Substitutions in a minibinder against an RsiG-like domain-containing protein

Target, an RsiG-like domain-containing protein: MIPDLDRVTSPAYLANLLTRPITDIRSMRAEGQSIENGLSYVRRVAQGRIDIVAAELQRRRDGGDPADLSDLVARLPDILADRHRSGGPVRAPHEITVDRVADELLDDLDAILGPGAISDLTHRDEADLAATRDALTDFERRLSATRRSIHDTLDTLQAELTRRYRTGEATVDSLLQ

Starting binder: SNQSLEITVEIIGEKEGRYKIEVKLIHRKNGKVEIYEFEIEDLTEAEVKAYIQILREVQLMFQ

Here is the predicted structure of the unmutated complex.
Amino acid sequence: MIPDLDRVTSPAYLANLLTRPITDIRSMRAEGQSIENGLSYVRRVAQGRIDIVAAELQRRRDGGDPADLSDLVARLPDILADRHRSGGPVRAPHEITVDRVADELLDDLDAILGPGAISDLTHRDEADLAATRDALTDFERRLSATRRSIHDTLDTLQAELTRRYRTGEATVDSLLQ
Amino acid sequence: SNQSLEITVEIIGEKEGRYKIEVKLIHRKNGKVEIYEFEIEDLTEAEVKAYIQILREVQLMFQ
């Protein structure tokens, strides 16, 4: 459970937005941006671990030599470049509290398959690998859903900041801070 | 094992908060050297860090 993540994705987070001071809205946007940055990191690491497990499962299906990593290395350009995906408009990260959420998410990811377990991947039985791939995939899908929710929150906050600029309730200087 | 993997990651471009990286893999096995170079573009800073982490984890498979 990650309380900061639950809070910023809650409808209550955006309650009474029209009456909130602009400094609150800026802080909320900065917090949401920082959390989104951490989710993006952990999500991409999860995707990479899924790809590595999938590659080992494919090696076994092809009858490849577990001591020979040539096929894995040869496939990395395609595996890593093929997963590339644009996340939409660029959002500048805020550097303050995001590290705690990312650290907790990374701990959850490592509990499924951590770096030490990856170095010993060829010694895991096939049923365990398939279960691990499924768990990683489920984890990544939950991160993707949470990321979409945070994008919705950030869009709402940005729209309110833009509205205040347009109506004269805020100046360009106050929006840039 | 009688193999090693050397990995180099370089930021070769930045545009509007998005990065382009070049990855070079040097795989040595039984006297043979195979070199792979590829680029990944349109990455946020967080995604660049994630790719570096993924590549470190692959390198751990070589020790």

All structures and binding outcomes described here come from computation, not from measurement.

1. The affinity of the binder carrying Lys29→Arg + Tyr51→Gln probably sinks far below that of the starting design, our first template. In the template, Tyr51 on the binder's helix lies against target Arg44 and Leu80, hydrogen-bonding to the former and to the latter's backbone, while binder Lys29 forms a salt bridge with target Asp68. The candidate has no reliable bound structure. Since arginine preserves the charge at 29, the smaller, polar glutamine is the likelier cause.

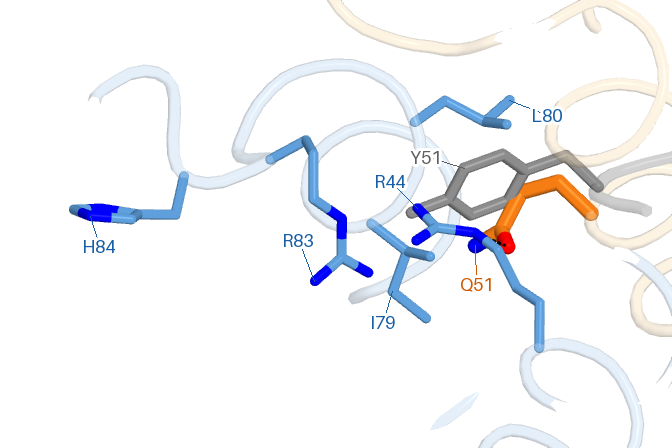
Tyr51→Gln, with the old side chain in gray, the new one in orange, and target residues including Arg44 and Leu80 in blue. Here and below, any dashes link polar atoms that lie close in one sampled model; the text goes by what most predictions agree on, which may be fewer bonds.

2. With His27→Tyr + Phe38→Ile + Ala46→Asn + Leu60→Phe, predicted binding deteriorates relative to the template. Tyr27 keeps the contacts with target Ser70 and Val73 and adds a hydrogen bond to Asp68. However, Ile38 no longer reaches target Leu80, Asn46 only grazes target Tyr41, and Phe60 gives up target Pro115. The lost packing plausibly outweighs the new bond.

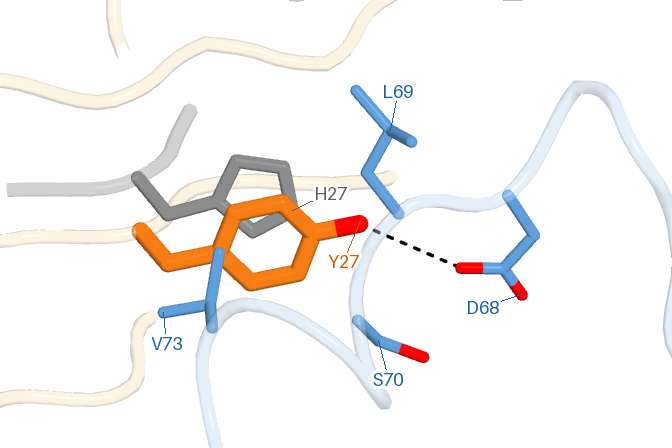
His27→Tyr beside target Asp68, Leu69, Ser70 and Val73.

3. The Glu16→Met + Ile40→Val + Leu43→Val + Leu60→Tyr candidate is predicted to lose much of the template's affinity. In the template, Ile40 rests on target Leu80 and Leu60 on target Pro115, while the other two positions make little contact. Disturbed packing is a reasonable guess, but the candidate cannot be placed on the target with confidence, so the cause stays open.

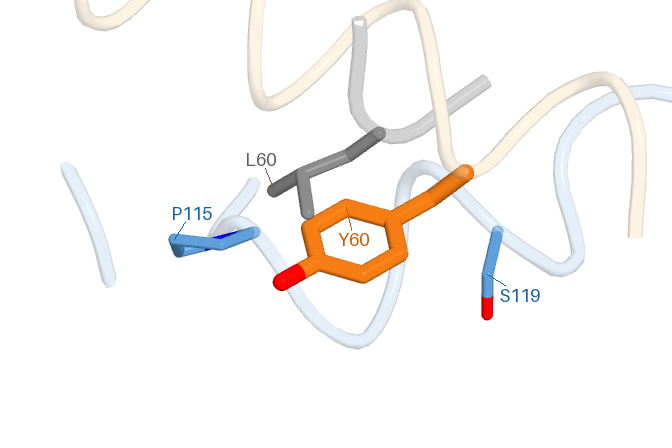
Leu60→Tyr near target Pro115 and Ser119.

4. Computationally, the binder carrying Glu16→Ala + Phe38→Arg + Glu45→Asn + Leu60→Arg binds very unfavorably compared with the template. Again no dependable complex emerges. Phe38, on the binder's third strand, normally covers target Pro77 and Leu80, and binder Leu60 covers target Pro115. Burying a charge against nonpolar surface is costly, which makes the two arginines the natural suspects.

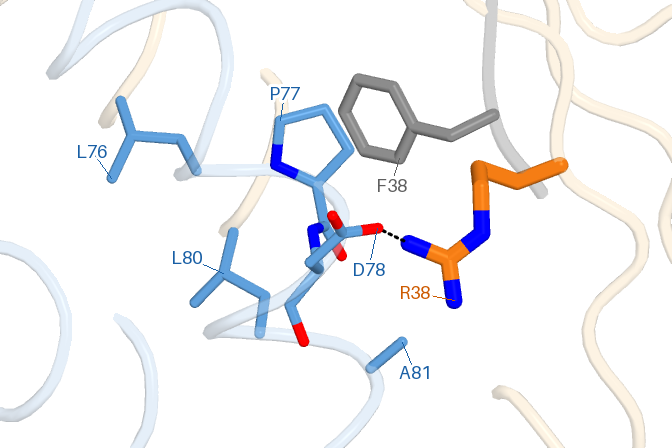
Phe38→Arg among target Leu76, Pro77, Asp78, Leu80 and Ala81.

5. Judged against the template, His27→Phe + Glu57→Asp confers improved predicted binding. Phe27 meets target Ser70 and Val73 as histidine did, but with a more hydrophobic ring. The shorter Asp57 leaves target Pro115 yet keeps the salt bridge to Arg49 and the contact with Ile118. Nearby, binder Leu60 gains target Ser119 and binder Met61 gains target Leu121, suggesting a snugger helix. Either substitution could be responsible, and both enter the template.

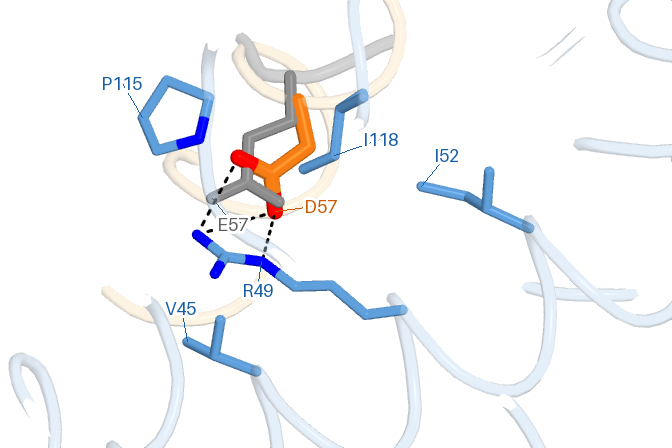
Glu57→Asp with target Arg49, Pro115 and Ile118.

6. The affinity of the Tyr36→Leu + Leu43→Met + Gln53→Tyr + Asp57→Leu candidate probably falls far below the template's. Leu36 holds target Val73 but loses Ala74 and Pro77, which the broad ring also covered. Leu57 still touches target Arg49 but cannot pair with its charge. Tyr53 gains a hydrogen bond to that arginine, apparently too little to compensate.

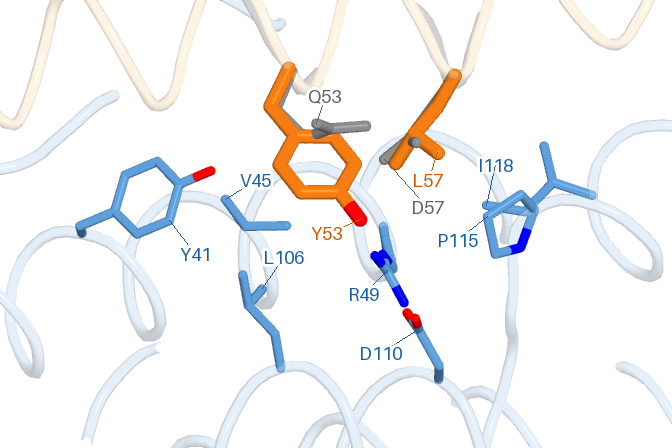
Gln53→Tyr + Asp57→Leu with target Val45, Arg49, Leu106, Pro115 and Ile118.

7. With Glu16→Asp + Glu41→Pro, predicted binding persists about unchanged from the template. Either acid at loop position 16 merely brushes target Pro93, and Pro41 gives up only a glancing contact with target Arg83. Neither position seems to bear much of the interface, and the template stays as it is.

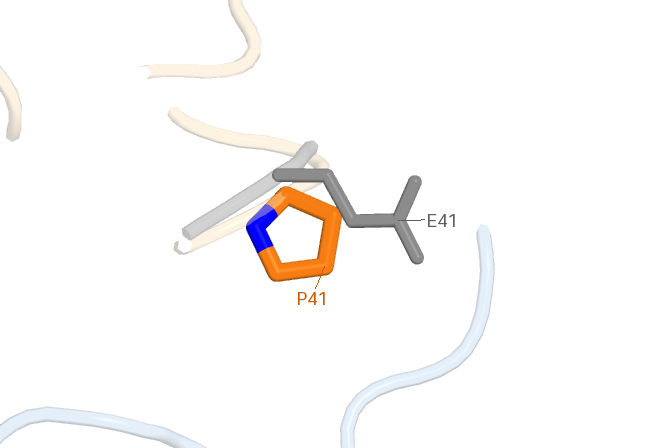
Glu41→Pro, with no target residue close enough to draw.

8. The Glu16→Val + Ile40→Val candidate gains predicted affinity and becomes the template. Val16 has no stable contact with the target, and Val40 only skims target Leu80, which binder Ile54 now reaches. Binder Glu47 loses its salt bridge to target Arg44. These contacts do not readily explain the gain. Note that Ile40→Val also appears in candidate 3: a losing group can contain an acceptable substitution.

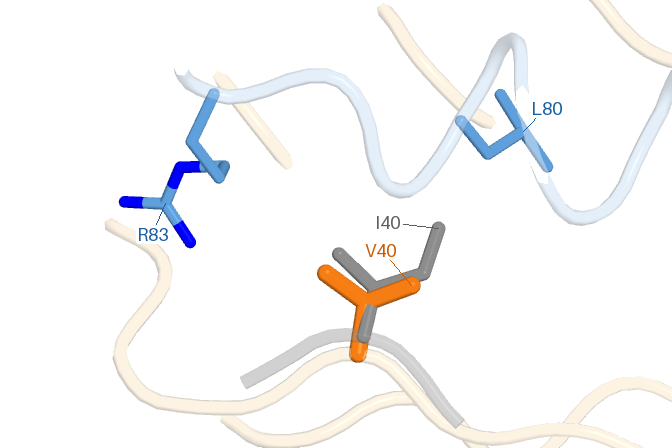
Ile40→Val beside target Leu80 and Arg83.

9. Computationally, the binder carrying Glu45→Leu + Ala46→Pro binds comparably to the template. Position 45 has no lasting target contact before or after, while Pro46 keeps alanine's contact with target Tyr41 and adds Asn37. Proline is often tolerated in a helix's first turn, which may explain why it costs little here. Neither substitution is kept.

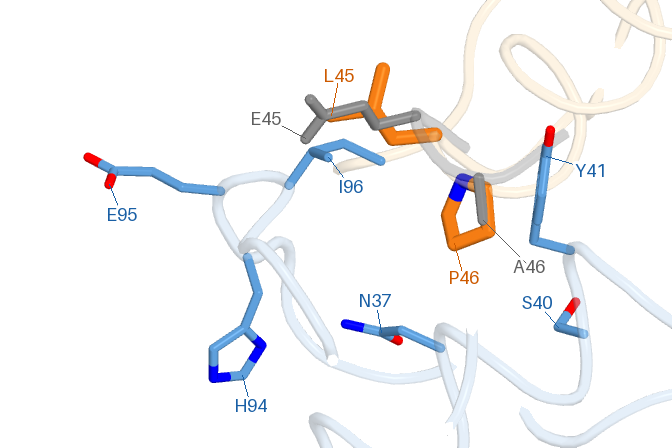
Glu45→Leu + Ala46→Pro near target Asn37, Tyr41 and Ile96.

10. Judged against the template, Phe27→Asn + Phe38→Tyr + Lys49→Arg + Leu55→Lys greatly diminishes predicted binding. No trustworthy bound arrangement is found. In the template, Phe27 covers target Val73, and both Phe38 and Leu55 press on target Leu80. All three binder positions become more polar, probably a bigger disturbance than exchanging one positive residue for another beside target Tyr41.

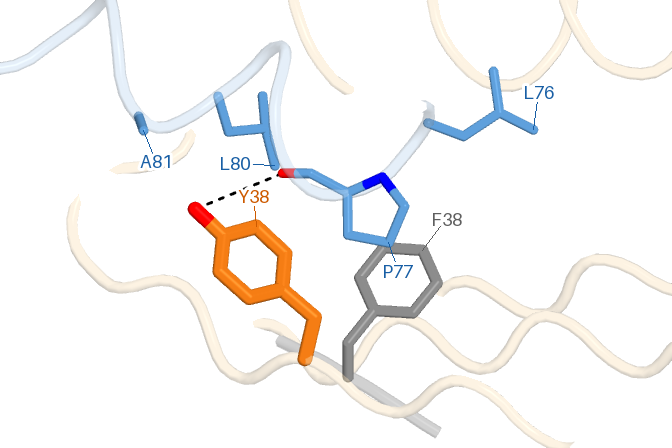
Phe38→Tyr with target Leu76, Pro77, Leu80 and Ala81.

11. The affinity of the Ala50→Glu + Gln53→Trp candidate probably sinks below the template's. Glu50 forms a salt bridge with target Arg44 but leaves Tyr41, and Trp53 trades target Val45 for Tyr41 and Ile96. The binder shifts, gaining some contacts while its Leu5, Lys49 and Tyr51 lose target Val73, Tyr41 and Arg44, respectively. The larger side chains may not fit the original seating.

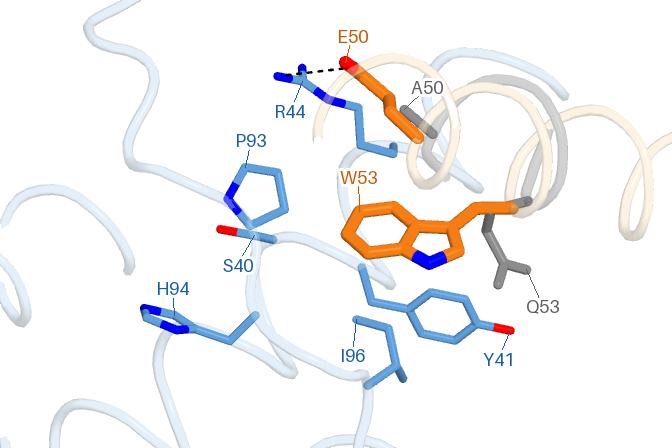
Ala50→Glu + Gln53→Trp near target Tyr41, Arg44 and Ile96, with the old binder laid onto the new pose.

12. With Leu5→Asn + Arg18→Lys + Leu25→Gln + Phe27→Leu, modelled binding deteriorates relative to the template. Asn5 and Leu27 both lose their packing against target Val73. Gln25 now touches that valine and hydrogen-bonds to its backbone, but abandons target Leu76. Position 18 remains marginal. Although binder Phe38 and Leu55 pick up target Leu76, the sheet's thinner hydrophobic cover probably matters more.

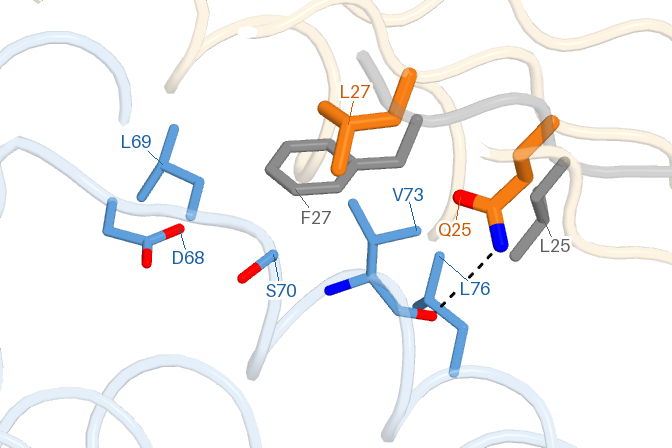
Leu25→Gln + Phe27→Leu facing target Ser70, Val73 and Leu76.

13. The Leu43→Tyr + Asp57→Met candidate is expected to lose a great deal of affinity against the template. Tyr43 replaces a faint contact with target Arg83 by packing against Asp82 and hydrogen-bonding to its backbone. Met57 still lies against target Arg49 and Ile118, but the salt bridge is gone. As in candidate 6, nonpolar contact seems a poor replacement for that charge pair.

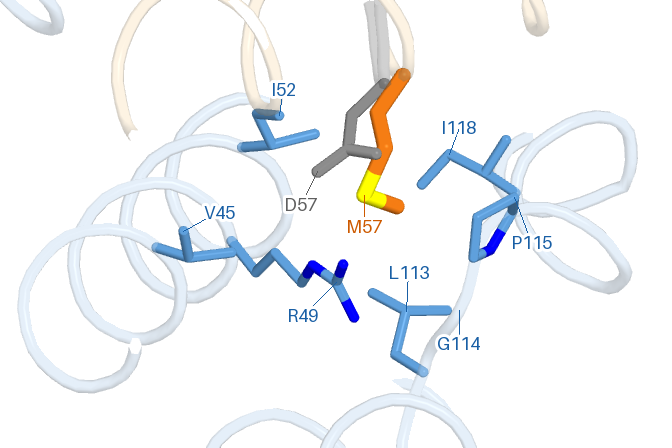
Asp57→Met with target Arg49, Gly114 and Ile118.

14. Computationally, the binder carrying Leu25→Glu + Leu43→Ala + Tyr51→Asn + Asp57→Asn binds far less favorably than the template. Glu25 loses target Leu76, and Ala43 makes no steady contact. Asn51 retains target Leu80 but loses Arg44, while Asn57 offers target Arg49 a hydrogen bond in place of a salt bridge. Binder Gln3 also releases target Ala67 and Leu69. With so many losses, no single substitution can be blamed.

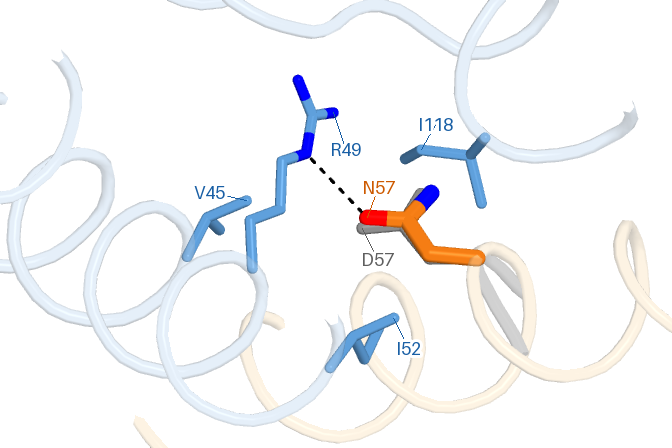
Asp57→Asn with target Val45, Arg49, Ile52 and Ile118.

15. Judged against the template, Ala50→Leu + Leu55→Lys sharply diminishes computed binding. Leu50 adds target Val45 to alanine's contacts, but Lys55 loses target Leu80 and finds no other partner. The binder shifts and sheds the same outlying contacts as in candidate 11, which also enlarges position 50. Crowding there and a charge at 55 are both plausible causes.

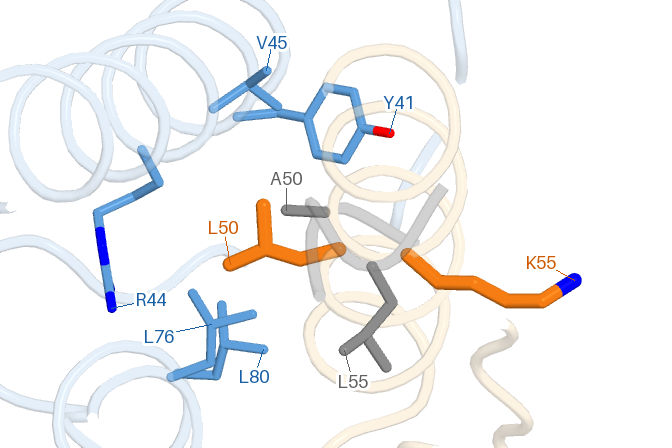
Ala50→Leu + Leu55→Lys with target Tyr41, Arg44, Val45, Leu76 and Leu80.

16. The affinity of the Val16→Asp + Phe27→Tyr + Lys32→Glu + Tyr51→Lys candidate probably rises above the template's, and all four substitutions are kept. Tyr27 preserves the ring contacts, adds target Leu69 and hydrogen-bonds to Asp68. Lys51 leaves target Arg44 but still packs against Leu80 and bonds to its backbone. Binder Glu47 regains its salt bridge to target Arg44, although binder Ile54 and Asp57 lose some packing. Asp16 and Glu32 have no stable target contacts. The added polar interactions may explain the gain, but no substitution is tested alone.

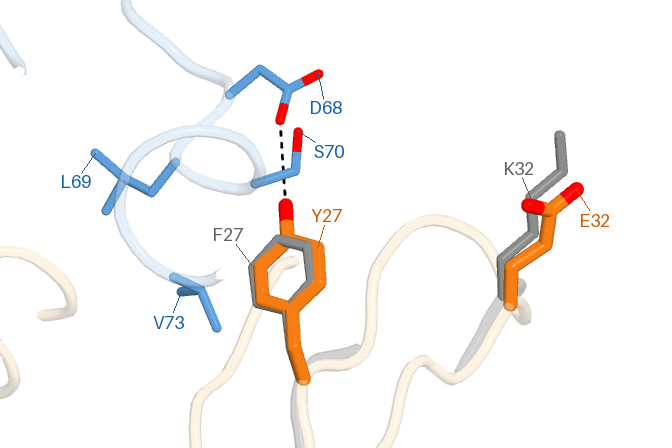
Phe27→Tyr + Lys32→Glu, shown with target Asp68, Leu69, Ser70 and Val73.

17. With Thr44→Ile + Asp57→His, predicted binding deteriorates severely relative to the new template. The candidate yields no credible complex, so only the old contacts can guide us. Binder Thr44 sits in a loop and scarcely reaches target Pro89, whereas binder Asp57 pairs with target Arg49. Removing the acid is again the likelier cause.

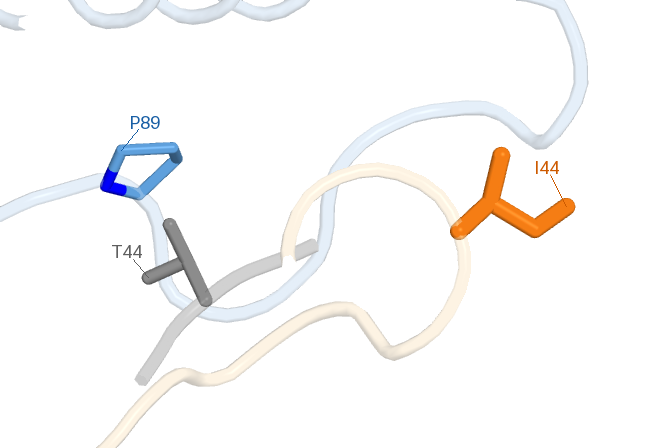
Thr44→Ile near target Pro89, with the candidate laid onto the template's pose.

The best design is candidate 16, predicted to bind far better than the start. Its net substitutions are Glu16→Asp + His27→Tyr + Lys32→Glu + Ile40→Val + Tyr51→Lys + Glu57→Asp.

Final binder: SNQSLEITVEIIGEKDGRYKIEVKLIYRKNGEVEIYEFEVEDLTEAEVKAKIQILRDVQLMFQ

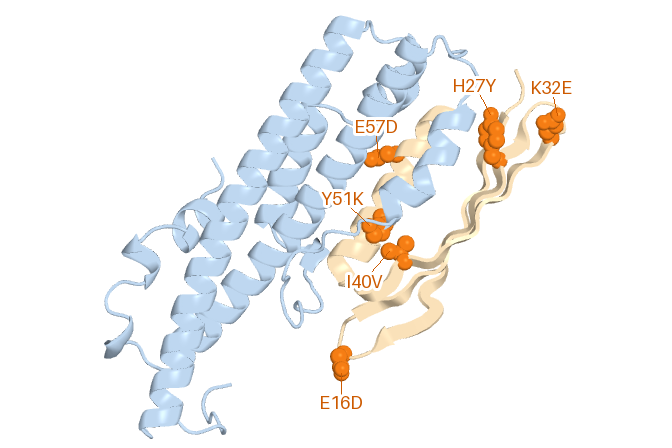
The final complex, with the target in pale blue, the binder in pale orange, and side chains that differ from the start as orange spheres.

Against this target, the predictions favor a broad hydrophobic face with polar partners at its edges. On the binder's sheet, that means aromatic rings at 27, 36 and 38 and leucines at 5 and 25, covering target Val73, Leu76, Pro77 and Leu80. Tyrosine at 27 can also join binder Lys29 in engaging target Asp68. On the binder's helix, Leu55 and Leu60 extend the nonpolar face, as do Ile54, Val58, Met61 and Phe62, four positions that are never varied.

The predictions also favor an acid at binder position 57, facing target Arg49, and a small residue at 50, against target Tyr41 and Arg44. At 51, tyrosine and lysine both serve, perhaps because each combines a long nonpolar body with a donor for the backbone of target Leu80. They disfavor candidates that remove the acid at 57, enlarge 50, put glutamine or asparagine at 51, or bring charge to 25, 38, 55 or 60. Because the substitutions come in groups, these preferences are inferences, firmest where the same loss recurs in different company.